Side-chain replacements in a minibinder against a BrnT family toxin

An arginine on a loop of the target, a bacterial BrnT family toxin, stands out as a positive charge beside a largely hydrophobic stretch of strands. The binder set against this surface is a helical minibinder of 79 residues. All structures and all effects on binding described here are computational predictions, with no measurement behind them.

Target sequence: MSVVDGFDWDDGNWPKCARHGVTREEIEAALLGEPYVLPDRTGLAGEVRLNAVGRSRDGRHLFIVFTLRQRGGRHLLRPISARYMHAKEIAHYERHQKARRRET

Starting binder: DELKYALTEEEFVELFAPKTLRQAIAVNDYFNIYLKLVKEGKLSPKEIRKRMGNPKEFRKAAKAVFKANGYPVDEELFQ

The two are predicted to dock like this:
Amino acid sequence: MSVVDGFDWDDGNWPKCARHGVTREEIEAALLGEPYVLPDRTGLAGEVRLNAVGRSRDGRHLFIVFTLRQRGGRHLLRPISARYMHAKEIAHYERHQKARRRET
Amino acid sequence: DELKYALTEEEFVELFAPKTLRQAIAVNDYFNIYLKLVKEGKLSPKEIRKRMGNPKEFRKAAKAVFKANGYPVDEELFQ
């Protein structure tokens, strides 16, 4: 099974990826906490981007755009954009997740 | 030559529609295997592209090729 080996942080994405006070710690917690993932169709130039909905340790919902990097057989996550979700987004997301669970 | 007909990574990821981080990482690994098999002549990218309009049939065909070449497959992801 493939697993996350870490994060790819450098001056090209940190602190630029964070919006409105989102911390690196919150981004990492959200991505390591088994987020819901879906493809981001806005990627260009052969770079695949993914969207994640995850939670900080304090329970806040984050929306994170990230890409996958592989270095020496290690799978690294590279955050591109991260923000807190608004209440209406959270409500929509929760309804979607409840509907998906009924299919299991 | 054959690589110019290969799916892009974006197309490949969309056909699997991963929903978890584990699945997304796995699909990335399968894309690398896909490219390797195309380079080795063990997978015809033109033939696989014919199935792009039916993601389920695409995944079934990809699963068969990956298994035939000794690669493990995540059964849930390939359904």

In the starting model, binder helix 1 lies against that arginine, R41, and against target V48. In the following loop, binder K19 makes a backbone hydrogen bond with target V37, and helix 2 covers target P35, V37, F66, H75 and L77. Each mutant is made from and compared with the baseline, the best design up to that point.

A24I is expected to be a much weaker binder. The alanine, in helix 2, only grazes target V37, L50 and L68, and with isoleucine the complex can no longer be modelled with confidence. The helix probably lies too close to the target here to admit a branched side chain. A24 stays.

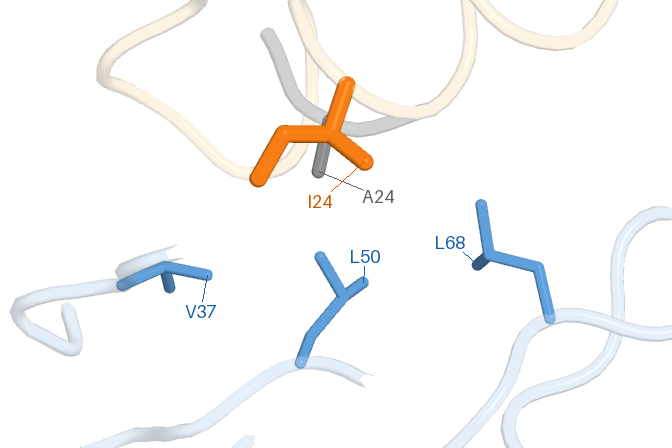
A24I near target V37, L50 and L68, with the old side chain in gray, the new one in orange and target residues in blue. Only one of the repeated predictions is pictured each time, with dashes for its possible hydrogen bonds; the discussion ignores those that don't recur across predictions.

With L21I, predicted affinity rises. Both side chains reach from helix 2 into the hydrophobic patch formed by target P35, V37, F66 and L77. Since the partners are unchanged, the likely difference is shape, with a branch nearer the backbone fitting the patch more snugly. This mutant becomes the baseline.

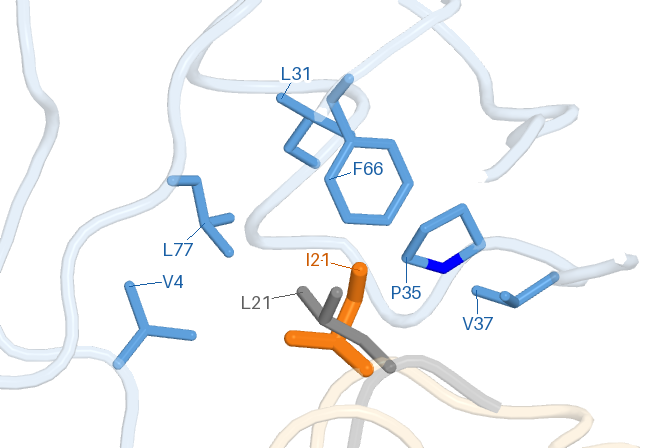
L21I among target P35, V37, F66 and L77.

E14Y is predicted to be neutral. The helix 1 glutamate forms a salt bridge with target R41, whereas tyrosine finds no lasting partner. The ion pair apparently contributes little net benefit in this background, as often happens when water competes for the charges. The baseline keeps E14.

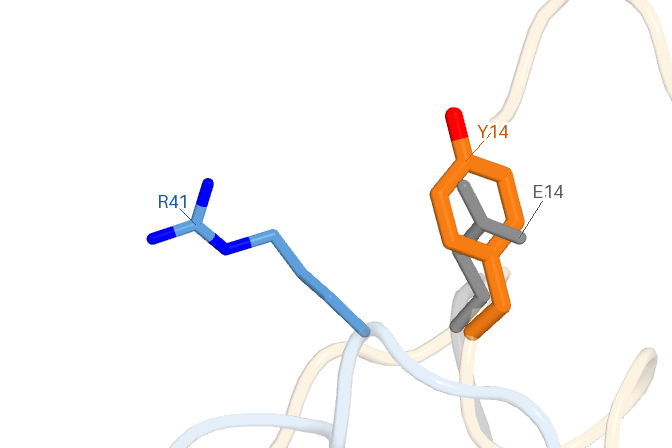
E14Y beside target R41.

Predicted affinity falls sharply with I21K+R22K. In the baseline, I21 occupies the hydrophobic patch and its helix 2 neighbour R22 rests on target S2, but the mutant has no reliable placement. Burying a lysine charge among nonpolar residues is the more plausible cause, although the replacements are not tested separately. Neither is kept.

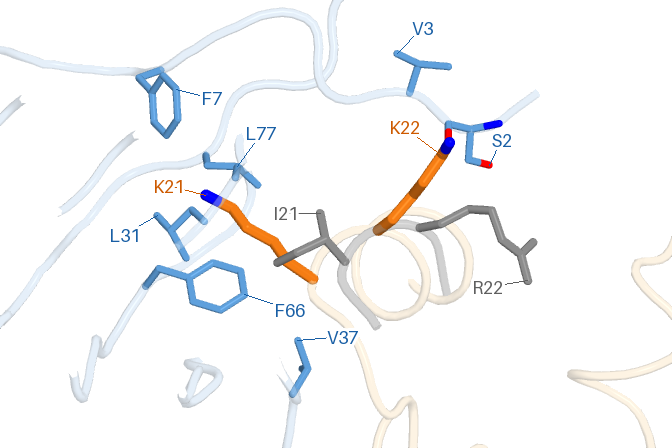
I21K+R22K laid onto the earlier design's pose, with target S2, V37, F66 and L77.

I21F is a far poorer predicted binder. Where isoleucine nestles against target P35, V37, F66 and L77, phenylalanine yields no trustworthy complex. Hydrophobicity alone seems insufficient: the patch accepts leucine or isoleucine, but presumably lacks room for a rigid ring. I21 remains.

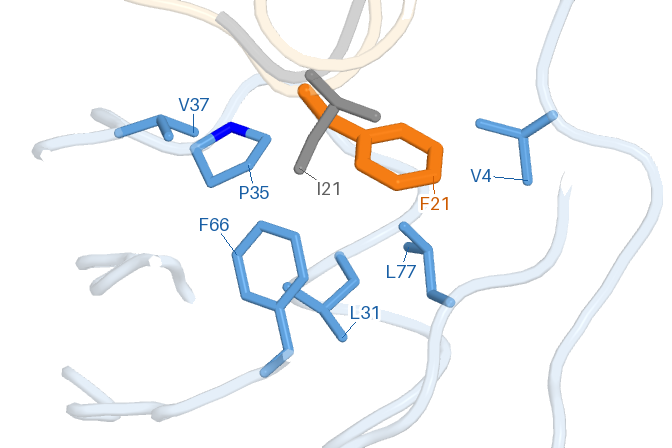
I21F surrounded by target P35, V37, F66 and L77.

E9A is expected to enhance affinity. The helix 1 glutamate leans on target V48; alanine keeps that contact, adds target E47 and forms a main-chain hydrogen bond with target A45. Binder V13 and E14 also gain contact with target P39, and binder A24 with target L50. Removing a long, acidic side chain near target E47 probably lets the helix settle closer to the loop. A9 is carried forward.

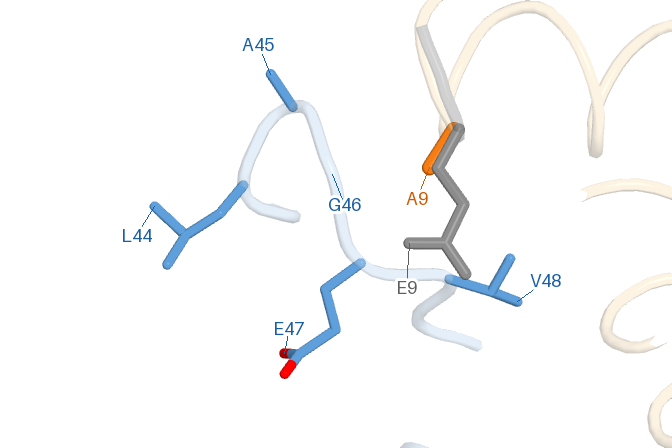
E9A by the target loop from L44 to V48, with the old binder laid onto the new pose.

The pair E10L+I25V is predicted to be beneficial. In helix 1, L10 lies against target R41, as the glutamate does before replacement. In helix 2, I25 touches target V4 and H75, while the shorter valine meets V3, L68 and H75. Leucine may suit the aliphatic stem of the arginine, and valine may seat its helix more comfortably, but the credit cannot be divided. Both enter the baseline.

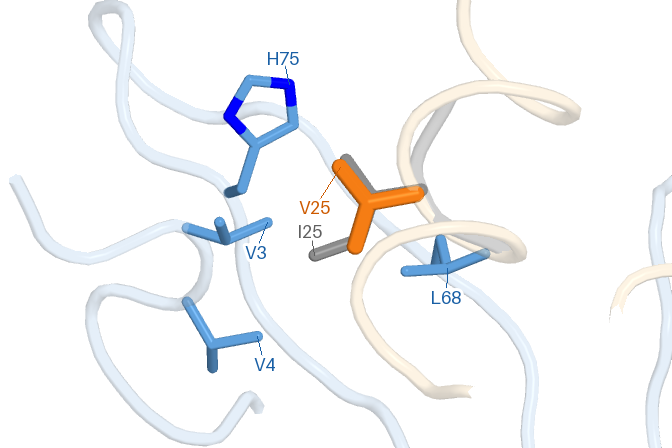
I25V with target V3, V4, L68 and H75.

V13M is expected to reduce affinity greatly. Methionine reaches from helix 1 to the same target residues as valine, P39 and V48, but helix 2 suffers: binder V25 loses target L68, binder N28 loses target V48, and binder F31 loses target G46. The longer side chain may act as a wedge that lifts the neighbouring helix. V13 is retained.

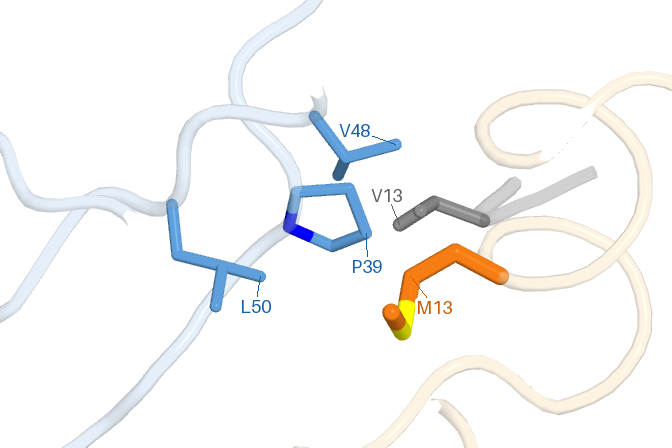
V13M next to target P39, V48 and L50.

With T20W, predicted affinity falls steeply. The threonine, in the loop between helices 1 and 2, only brushes target P35 and V37, and the tryptophan mutant has no convincing bound arrangement. A bulky indole could obstruct the close approach that binder K19 needs for its backbone hydrogen bond. The baseline is unchanged.

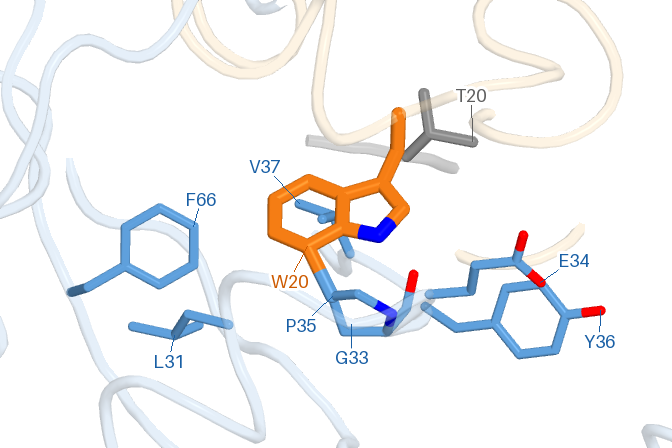
T20W alongside target P35, Y36 and V37.

E14D is a poorer predicted binder. Aspartate preserves the salt bridge to target R41 but gives up the packing on target P39, and binder R22 and V25 both lose target V3. Keeping the charge is evidently not enough. The shorter side chain may tug the binder out of position to reach the arginine, a pull that the tolerated, uncharged tyrosine would not exert, though that mutant comes from an earlier baseline. E14 stays.

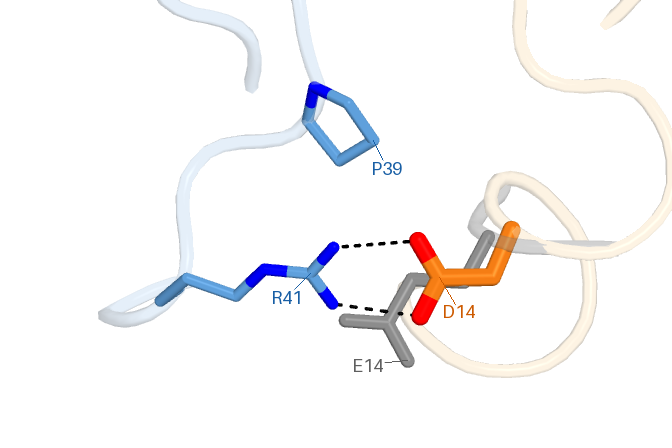
E14D with target P39 and R41.

V25Y is predicted to be strongly deleterious. Tyrosine keeps the valine's contacts with target V3, L68 and H75, adds L77 and hydrogen-bonds to the backbone of target L76. Around it, however, binder R22 parts from target V3, binder A24 from target L50, and binder D29 loses its hydrogen bond to target H75. The ring seems to gain its contacts at the expense of the rest of helix 2, and valine is kept.

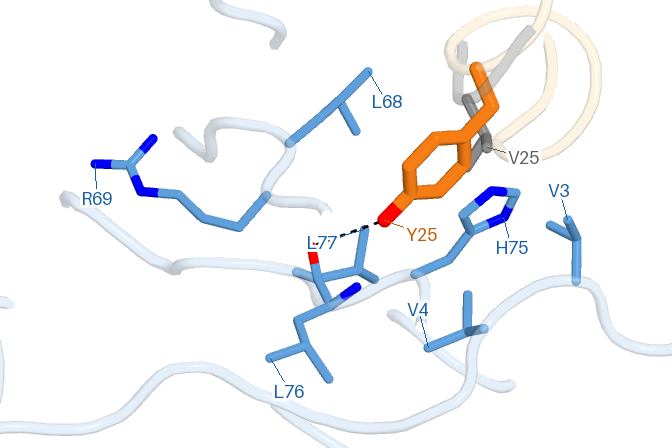
V25Y among target V3, L68, H75, L76 and L77.

L10Q leaves predicted affinity about the same. Glutamine lies against target R41 much as leucine does, and binder V25 loses target L68 at no evident cost. Position 10 therefore appears not to need a hydrophobic residue. Both side chains lack the original negative charge, so the source of the E10L+I25V gain remains open. L10 stays in the baseline.

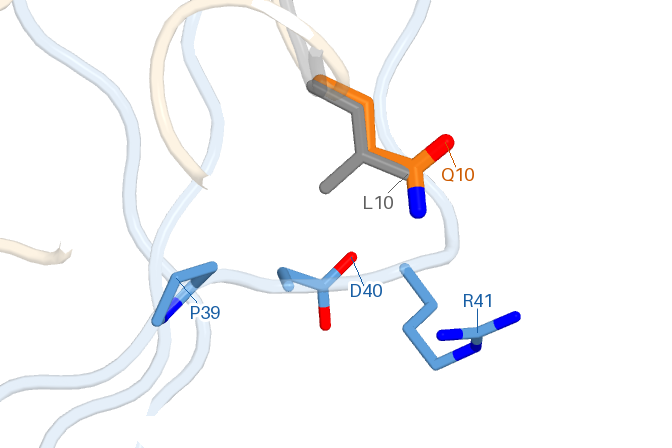
L10Q near target P39, D40 and R41.

V27A+F66M is expected to be a far weaker binder. Binder V27 in helix 2 and binder F66 in helix 4 have no persistent contact with the target, and neither do their replacements. Even so, binder V13 loses target P39, binder R22 and V25 lose target V3, and binder V25 and D29 pick up target S2. One or both replacements may disturb the internal packing that holds the helices in place. Both are dropped.

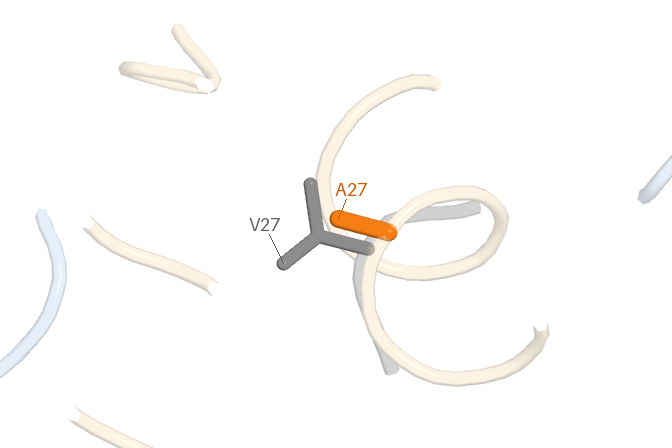
V27A, with no target residue close enough to be drawn.

P18Y is expected to reduce affinity markedly. The loop proline skims target V37, L38 and L50, while tyrosine presses on P39 and L50. Helix 2 gains contacts with target L31 and S2, but binder K19, R22 and A24 lose target Y36, V3 and L50, respectively. Proline's rigidity may shape this loop, or tyrosine may simply be too large. P18 remains.

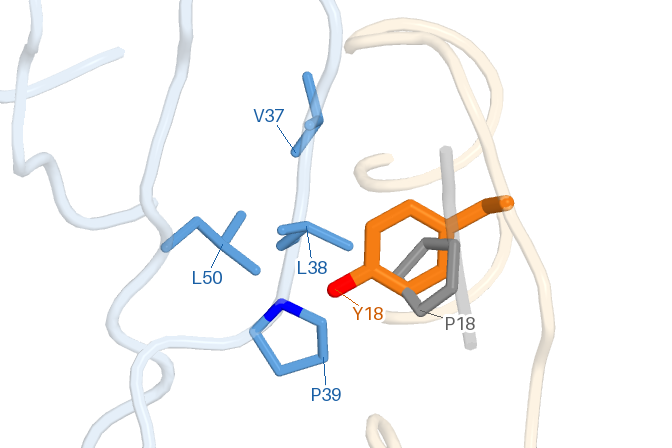
P18Y against target V37, L38, P39 and L50.

For V13E+T20S, predicted affinity falls a long way. The binder shifts on the target: E13 keeps the valine's contact with target P39 but leaves V48 for Y36, a hydrogen bond to H96 and a salt bridge with R100. S20 stays marginal, now near target G33 and P35 instead of P35 and V37. Binder A9 loses its hold on target A45, E47 and V48. A charge at the nonpolar position 13 may drive the move, though a role for the serine cannot be excluded. Neither is adopted.

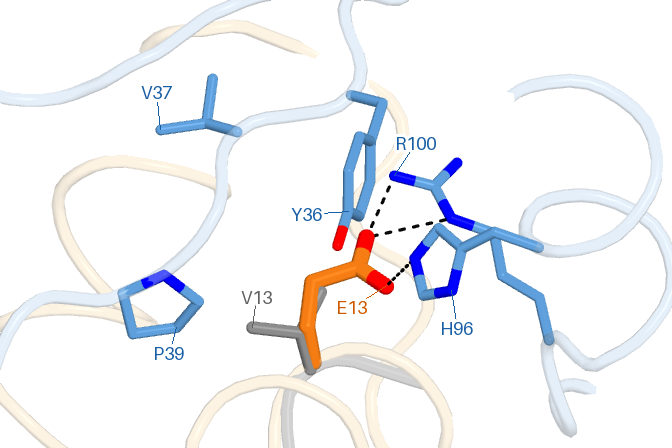
V13E with target Y36, P39, H96 and R100, the old binder laid onto the new pose.

I21R+V25N is a much poorer predicted binder. I21 and V25 normally cover the surface running from target P35 and F66 to L68 and H75, and without them no dependable complex emerges. Arginine and asparagine would probably have to shed water with little compensation there, although their separate costs are unknown. The baseline stands.

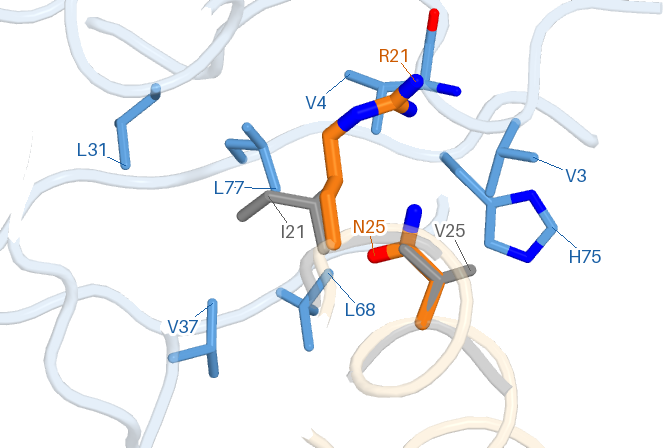
I21R+V25N laid onto the earlier design's pose, with target V3, V37, L68, H75 and L77.

A9L is predicted to be highly deleterious. Leucine still touches target V48 but loses target E47 and the backbone hydrogen bond to target A45. Nearby, binder T8 leaves target A45, binder L10 moves from target R41 to V48, and binder V13 loses target V48. With both leucine and glutamate faring worse than alanine, small size looks like the requirement here. A9 is kept.

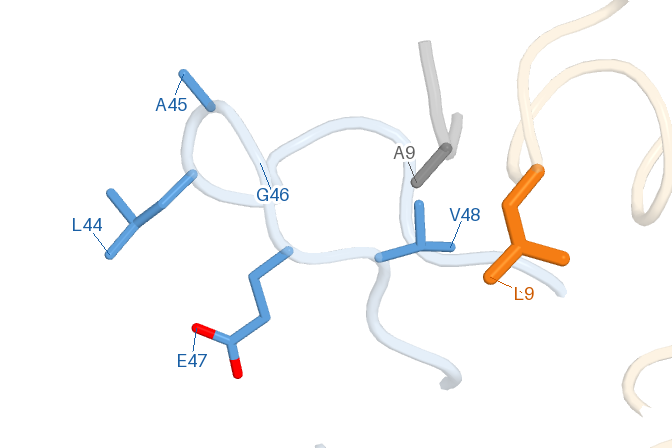
A9L beside target A45, G46, E47 and V48.

T20S+A24F is expected to reduce affinity severely. Alanine touches only target L50, whereas phenylalanine spreads over V37, L38, P39 and L50, and serine loses even the threonine's light contact. The binder is displaced, so its E14 leaves target P39 and its K19 loses both target Y36 and the backbone hydrogen bond to V37. Crowding at position 24 would agree with A24I, but T20S is not examined alone. Neither is carried forward.

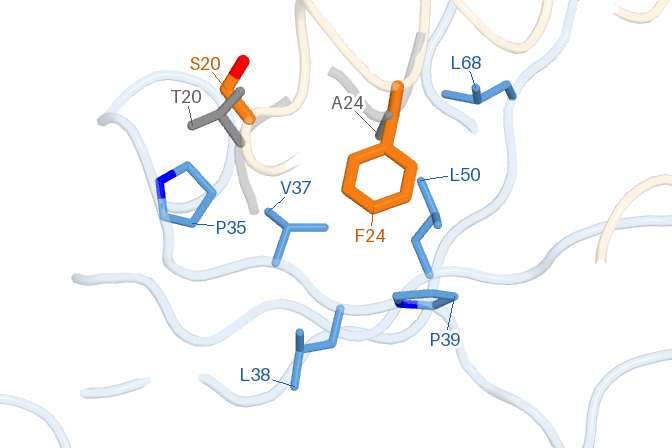
T20S+A24F with target P35, V37, L38, P39 and L50.

With K63L, predicted affinity rises. Neither lysine nor leucine at this helix 4 position makes sustained contact with the target, and the only change noted at the interface is that binder A24 loses target L50. The contacts do not explain the gain, though an effect on the binder's own fold is possible. L63 joins the baseline.

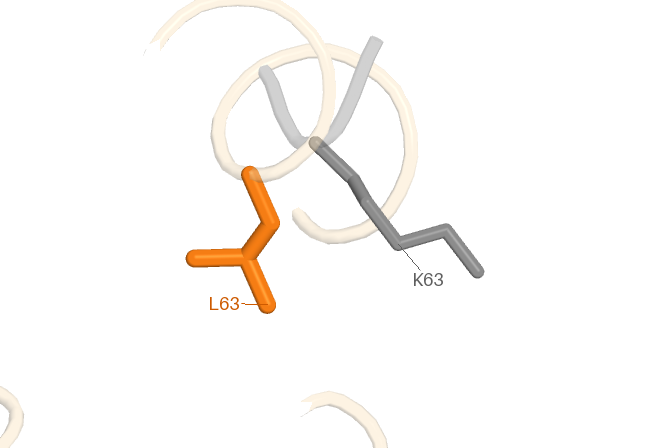
K63L, with no target residue near enough to appear.

The best design of the series is thus E9A+E10L+L21I+I25V+K63L. It is expected to be a much stronger binder than the start, and its interface is modelled with confidence.

Final binder: DELKYALTALEFVELFAPKTIRQAVAVNDYFNIYLKLVKEGKLSPKEIRKRMGNPKEFRKAALAVFKANGYPVDEELFQ

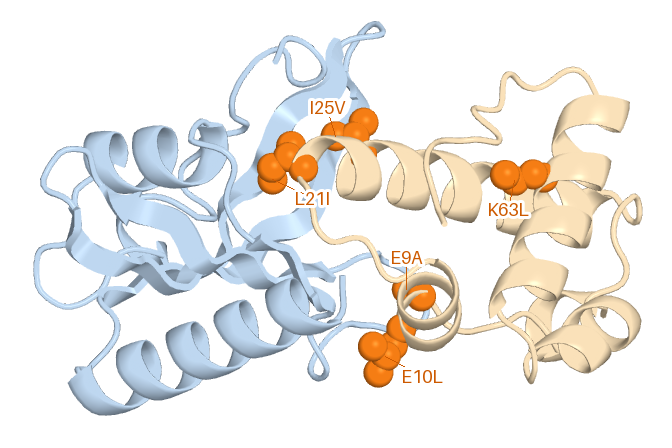
The whole final complex, with the target in pale blue, the binder in pale orange and the side chains that differ from the start as orange spheres.

Against this target, the predictions favor compact nonpolar side chains that let the backbones approach closely. Binder helix 2 does best with isoleucine at 21, against target P35, V37, F66 and L77, with alanine at 24, and with a small aliphatic residue such as valine at 25. Binder N28 and F31 extend the packing to target V48, while binder D29 hydrogen-bonds to target Q70 and H75. In helix 1, the models prefer alanine at 9, which allows the backbone hydrogen bond to target A45, and valine at 13, against target P39 and V48. The connecting loop is best left with P18 and T20 flanking K19, whose backbone pairs with target V37.

The positions facing target R41 are more forgiving in the models: leucine or glutamine serves at 10, and glutamate is preferred to aspartate at 14, although the salt bridge itself appears dispensable. Away from the interface, the predictions favor leucine at 63 and leaving the binder's V27 and F66 pair intact. They disfavor added bulk at 9, 13, 18, 20, 21, 24 and 25, even when it brings new contacts, and, on the evidence of paired replacements, charged or polar residues at 13, 21 and 25.